Scientist: The target is murein hydrolase activator EnvC from Enterobacter sp. CGMCC 5087: MQQAGDATAAGIREGVSVAQQRQQEKLDLQLRISSLRSEMGAQADMTRRQAIARQIQQLEARRSRL

The starting nanobody, numbered sequentially along its chain, is: QVQLVESGGGLAKPGGSLRLSCVATGTRIIGNPIGWYRQAPGKDRELVAEIKGLFRTDYADSVKGRFTISRDDAKNAVYLQMSDLKSEDTAVYYCNIKIKSFRNGVLVRYEYWGQGTRVTVSS

Predicted complex (target, then binder):
Amino acid sequence: MQQAGDATAAGIREGVSVAQQRQQEKLDLQLRISSLRSEMGAQADMTRRQAIARQIQQLEARRSRL
Amino acid sequence: QVQLVESGGGLAKPGGSLRLSCVATGTRIIGNPIGWYRQAPGKDRELVAEIKGLFRTDYADSVKGRFTISRDDAKNAVYLQMSDLKSEDTAVYYCNIKIKSFRNGVLVRYEYWGQGTRVTVSS
């Protein structure tokens, strides 16, 4: 579908939708969660593993609300 | 968009202390490597301290035991507590964040820098 008129690069950049920003944030959060899961898998200390798990849960909750 | 604003630099005497702050906007710091680099006159920019994970923190050998990096996720900020300052710590200190993003099926790494805050240690 063609955008109306001649949208300038400045106008297009200023017009990035909230939906596009939320989708990008979801993808970025998945990368951060993956990194934390890798750290948790390498951590032998159970107390530290639980702390990482809590941080992962925090990011998963953020991601689910997007 | 992503902006890092440093503060807390200034003049200190040898043996003194300073606390640097970096507040991020346009991104969340949680889950992203974030830290401090410094550049002394005539030298290359070097790592000072970086938080890479919840229990993964790197320090330059020259600052171990004297500097402590920490973060406050609620304020979206990272801090550098500098103690037992030495003349060789004189530099401009830069906040840095490394962000991975998935774009068009490709993993892209972005790196953002603050404008820097000057630290001068002199007798």

All structures and binding outcomes here are computed, not measured.

What's the binding outcome of F55L, in the nanobody's CDR2?

Colleague: A large predicted reduction. Binder F55 rests against target R48, A51 and I52, while its backbone hydrogen-bonds to target E39. With leucine, no reliable binding arrangement emerges. Leucine is still hydrophobic, so this patch probably needs the ring's size or flat shape.

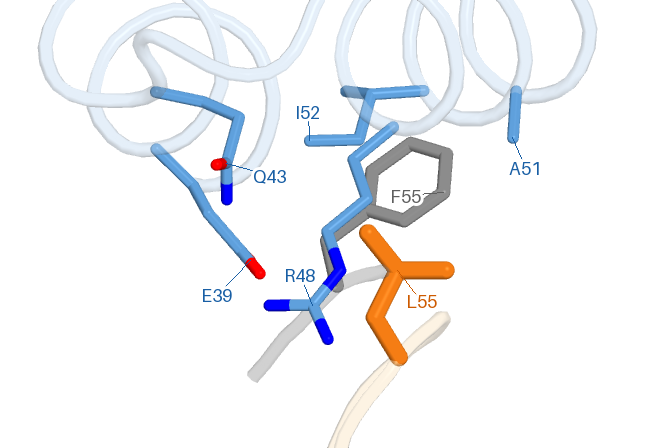
F55L, with the old side chain gray, the new one orange, and target E39, R48, A51 and I52 in blue. Here and below, any dashes link polar atoms that lie close in one sampled model; the text follows the consensus of the predictions, so the two can differ.

Scientist: Does I30T, in CDR1, undermine what the working design already does well?

Colleague: Yes, predicted binding weakens. Binder I30 lies against target Q55 and L59, and the threonine variant cannot be placed with confidence. A smaller, more polar side chain likely covers that stretch of helix poorly.

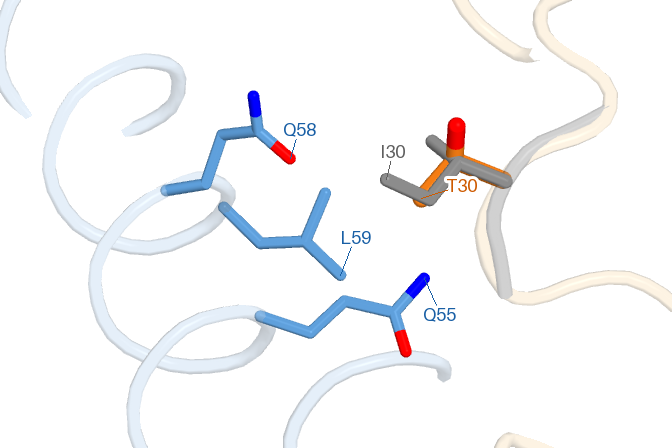
I30T overlaid on the earlier pose, beside target Q55, Q58 and L59.

Scientist: Will the target be bound less tightly after R28Q and G31F in CDR1, plus L107K in CDR3?

Colleague: Yes, much less tightly, by prediction. Beforehand, binder R28 leans on target R62, binder G31 grazes target R32, and binder L107 meets target L31. The variant has no dependable pose, and the three mutations' effects cannot be separated.

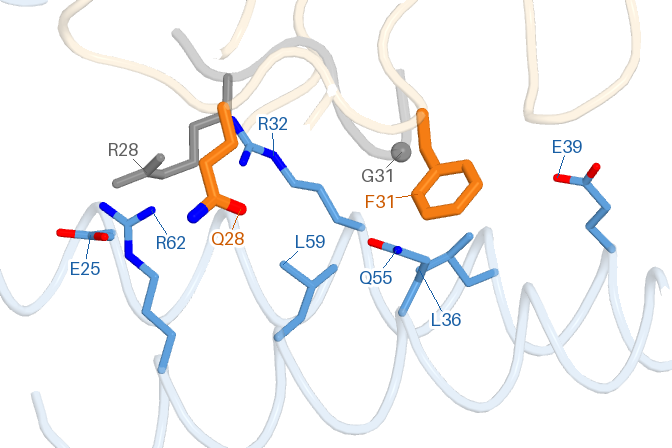
G31F and R28Q, with target residues including R32, L36, L59 and R62.

Scientist: What comes of combining I30D in CDR1 with S101G and F102H in CDR3?

Colleague: A steep drop in modelled binding. Binder S101 hydrogen-bonds to target Q24 and D28, while binder F102 touches target L31 and bonds to target Q24 through its backbone. No convincing complex remains. A charge at position 30, the missing serine hydroxyl or a more polar ring could each contribute.

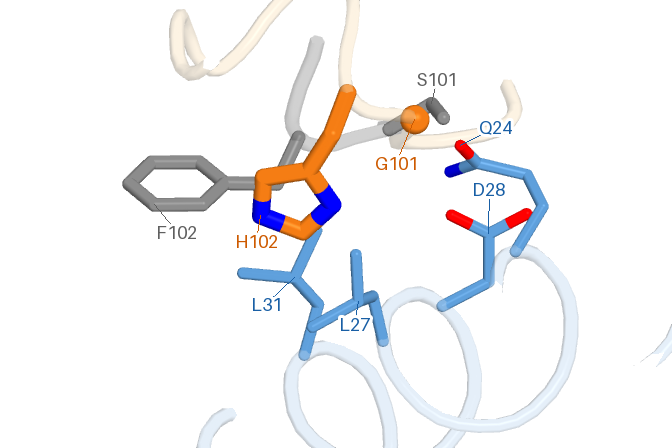
F102H and S101G overlaid on the earlier pose, near target Q24, L27, D28 and L31.

Scientist: Does L54N, in CDR2, set the working design back?

Colleague: Yes, it is expected to bind less well. Binder L54 nestles against target A51 and I52, with a backbone hydrogen bond to target E39. Asparagine leaves the placement uncertain, perhaps because its polar amide suits those nonpolar neighbours badly. The starting sequence remains the working design.

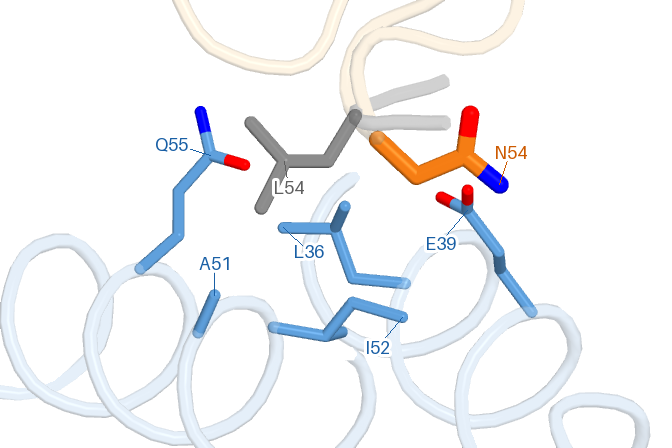
L54N overlaid on the earlier pose, near target E39, A51 and I52.

Scientist: Will the hold on the target loosen with I30F, in CDR1?

Colleague: No, it is predicted to tighten, and I30F is carried forward. Phenylalanine meets target Q55 and L59, as isoleucine does, and plausibly offers them more nonpolar surface. The binder also shifts: its R56 gains a backbone hydrogen bond to target E39 and its F102 reaches target L27, while its N32 stops packing against target R32.

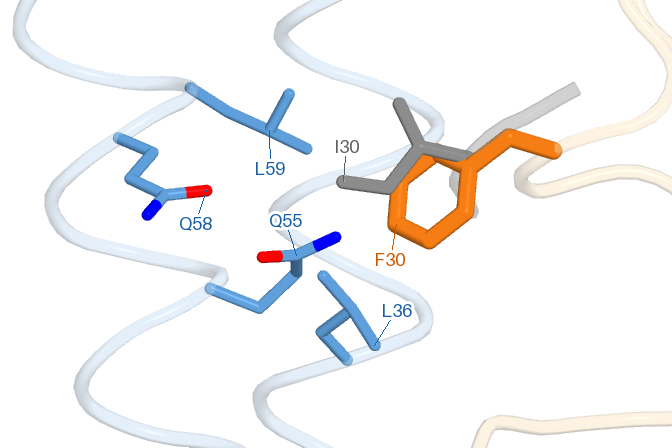
I30F beside target L36, Q55, Q58 and L59.

Scientist: What's the outcome of S101Y, in CDR3?

Colleague: A reduction in computed binding. The small serine hydrogen-bonds to target Q24 and D28, whereas tyrosine yields no trustworthy pose. Tyrosine also has a hydroxyl, but at the end of a bulky ring that may not fit here.

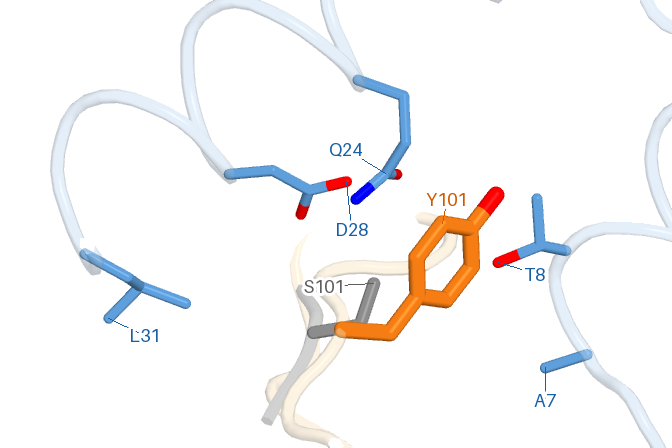
S101Y, with target residues including Q24, D28 and L31.

Scientist: Does G31L, in CDR1, undermine the working design?

Colleague: No, it builds on it, with a large predicted gain, so G31L is kept. Glycine only brushes target R32, but leucine packs against target R32 and L36, apparently filling unused space. As the pose adjusts, binder S101 and F102 lose their hydrogen bonds to target Q24, and the F102 backbone gains one to target D28.

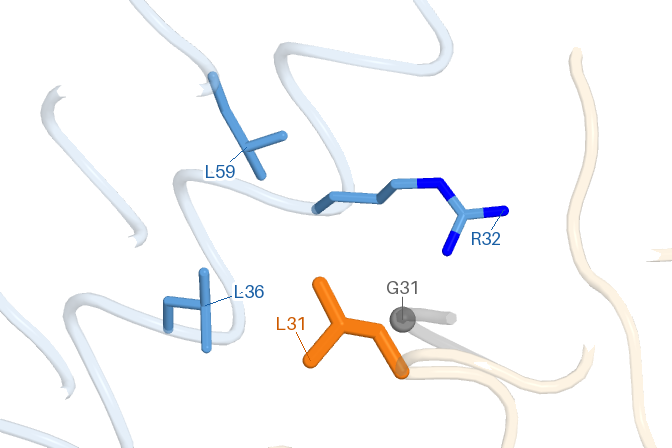
G31L beside target R32, L36 and L59.

Scientist: Will binding be looser after L31M in CDR1, K52R in CDR2 and K100M in CDR3?

Colleague: Yes, looser in the prediction. The binder moves, and its M31 keeps target L36 but loses target R32. Binder position 52 only skims target E39 either way, and position 100 gives up a faint contact with target L31. The lost packing may matter, but this round doesn't isolate it.

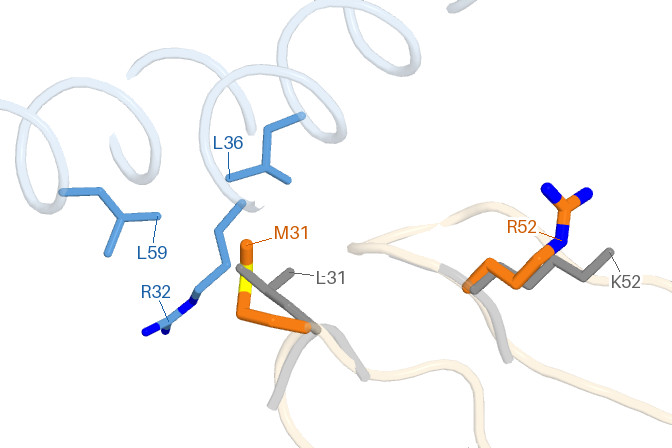
L31M and K52R, with target R32, L36 and L59.

Scientist: How does binding fare with L54Y in CDR2, plus S101E and F102Y in CDR3?

Colleague: It is predicted to fall sharply. In the working design, L54 covers target A51 and I52, S101 bonds to target D28, and F102 covers target L27 and L31. The variant finds no credible placement. Glutamate might repel target D28, and the tyrosines bring hydroxyls to nonpolar patches, but neither explanation is tested alone.

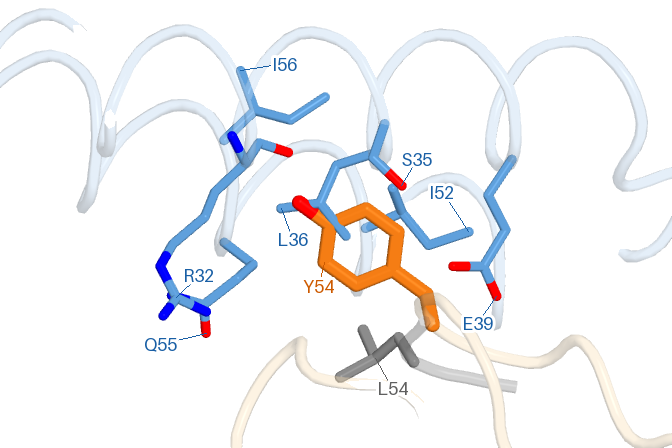
L54Y overlaid on the earlier pose, near target L36, E39, I52 and Q55.

Scientist: Do L31M, R56K and F102V, one in each CDR, undercut the working design?

Colleague: Yes, severely, according to the prediction. Yet binder M31 still meets target R32 and L36, binder K56 holds target E39, and binder V102 touches target L27 and L31. In the shifted pose, the backbone bond from position 102 switches from target D28 to Q24, and binder S101 regains target Q24. These contacts don't readily explain so large a loss.

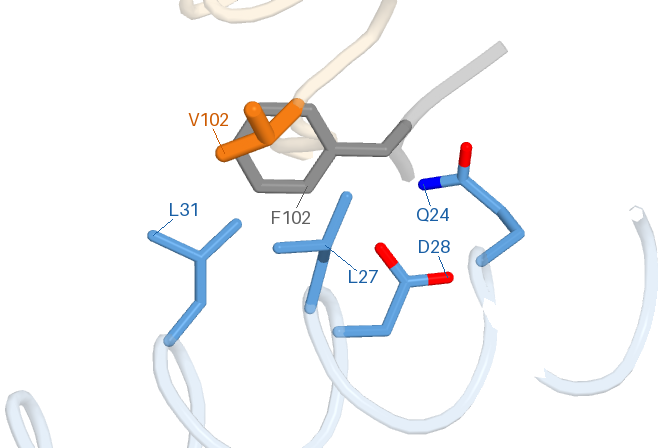
F102V beside target Q24, L27, D28 and L31.

Scientist: Will the target be held less tightly after F102L alone?

Colleague: Yes, a weaker hold is expected. The pose changes, and leucine keeps only target L27, losing target L31 and the backbone bond to target D28. A larger ring seems better able to span both target leucines while keeping that bond in place.

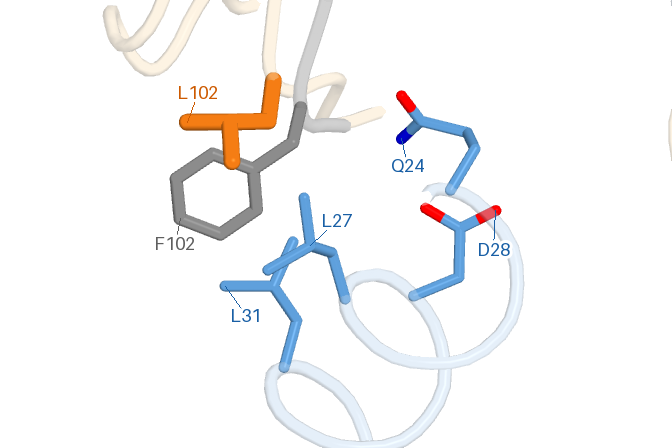
F102L beside target Q24, L27, D28 and L31.

Scientist: What's the binding outcome of N32T in CDR1, R56K in CDR2 and F102W in CDR3?

Colleague: A predicted improvement, and all three join the working design. Binder W102 preserves the packing against target L27 and L31 and the backbone bond to target D28, and binder K56 preserves the contacts with target E39. The pose shifts, with binder T32 dropping a marginal contact with target R32 and binder L31 no longer packing there. Tryptophan's broader ring may help, but no single mutation can take the credit.

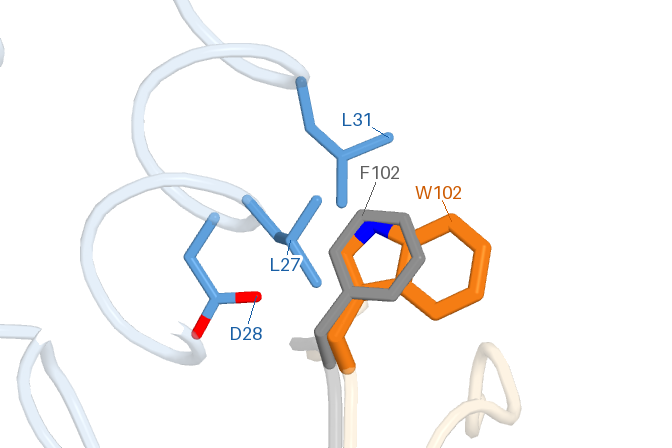
F102W beside target L27, D28 and L31.

Scientist: Does F30H, in CDR1, undermine what the working design does well?

Colleague: Yes, modelled binding is far weaker. Binder F30 by now packs against just target Q55. Histidine trades that packing for a hydrogen bond to the same residue, and the binder repositions. Together with I30T, this suggests that nonpolar coverage is worth more here than a polar bond, for which water competes.

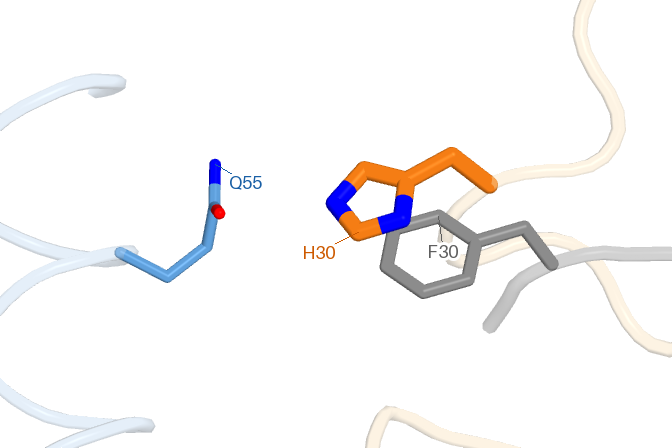
F30H beside target Q55.

Scientist: Will the grip weaken with G26N in CDR1, L54G in CDR2 and I99A in CDR3?

Colleague: Yes, it is predicted to weaken greatly. Binder G26 and I99 have no consistent target contact, whereas L54G removes the side chain lying against target A51 and I52. No pose is well supported afterwards. That removal is a natural suspect, though the other mutations could alter loop shape.

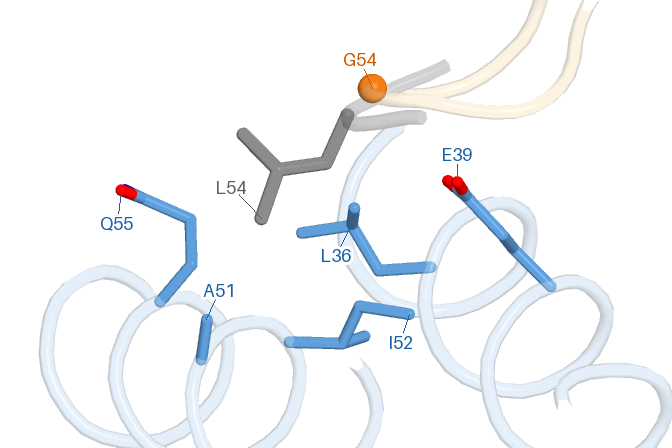
L54G overlaid on the earlier pose, near target E39, A51 and I52.

Scientist: What happens with G53N, L54R and F55D, all in CDR2?

Colleague: A large reduction in expected binding. Binder G53 hardly reaches target E39, but binder L54 and F55 both bond to it through their backbones and cover target A51 and I52. The variant cannot be positioned reliably. Burying charges on that nonpolar patch is probably costly, and replacing glycine may also strain the loop.

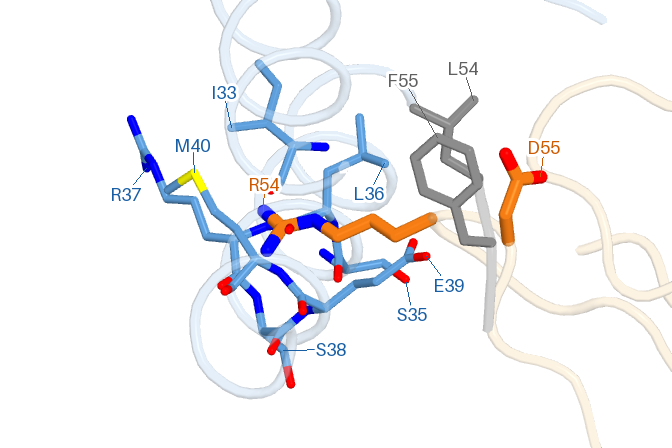
F55D and L54R overlaid on the earlier pose, near target L36, R37, E39 and M40.

Scientist: Does Y112M, in CDR3, compromise the working design?

Colleague: No, predicted binding keeps pace. Neither residue makes a lasting target contact, which likely explains the indifference. The working design retains Y112.

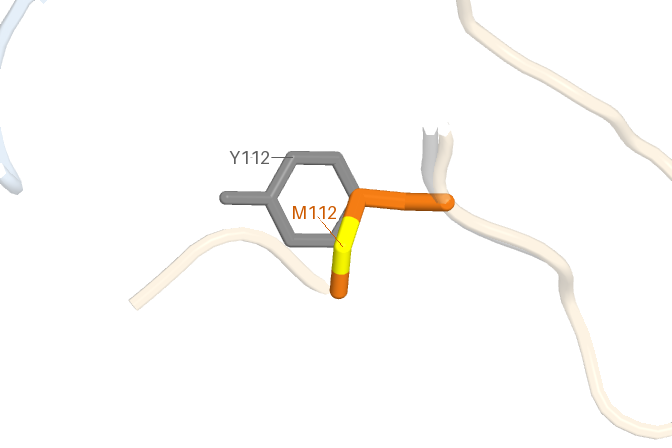
Y112M, with the old binder overlaid on the new pose and no target residue close enough to draw.

Scientist: Which design is best overall?

Colleague: The one carrying I30F, G31L, N32T, R56K and F102W. It is predicted to bind far better than the start, with moderate confidence in its modelled interface. Its sequence is: QVQLVESGGGLAKPGGSLRLSCVATGTRIFLTPIGWYRQAPGKDRELVAEIKGLFKTDYADSVKGRFTISRDDAKNAVYLQMSDLKSEDTAVYYCNIKIKSWRNGVLVRYEYWGQGTRVTVSS

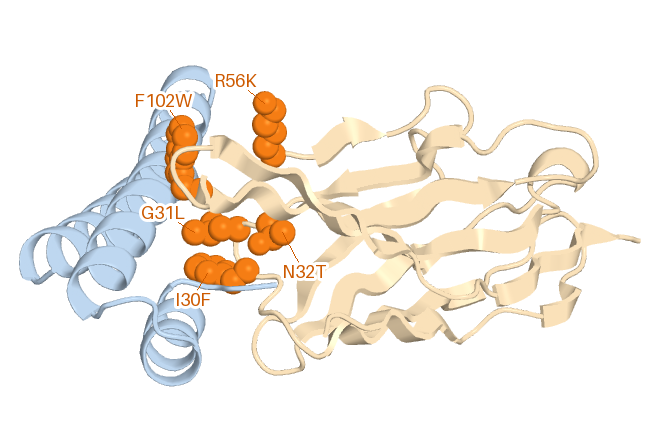
The final complex, with the target pale blue, the binder pale orange and side chains that differ from the start as orange spheres.

Scientist: So what does this target want from a binder?

Colleague: The predictions favor hydrophobic side chains laid along its helices, supported by hydrogen bonds to target D28 and E39. In CDR1, that means binder F30 against target Q55 and binder L31 against target L36. In CDR2, binder L54 and F55 cover target A51 and I52, while their backbones and that of binder K56 bond to target E39. In CDR3, they favor a small serine at 101 bonding to target D28 and a large aromatic, phenylalanine or tryptophan, at 102 across target L27 and L31. Binder L107 also meets target L31, though it is never changed alone.

They disfavor polar replacements at binder positions 30 and 54, shrinking the rings at 55 and 102 to leucine, and a bulky tyrosine at 101. New charges at these positions also look unfavorable, although that evidence comes only from combined mutations.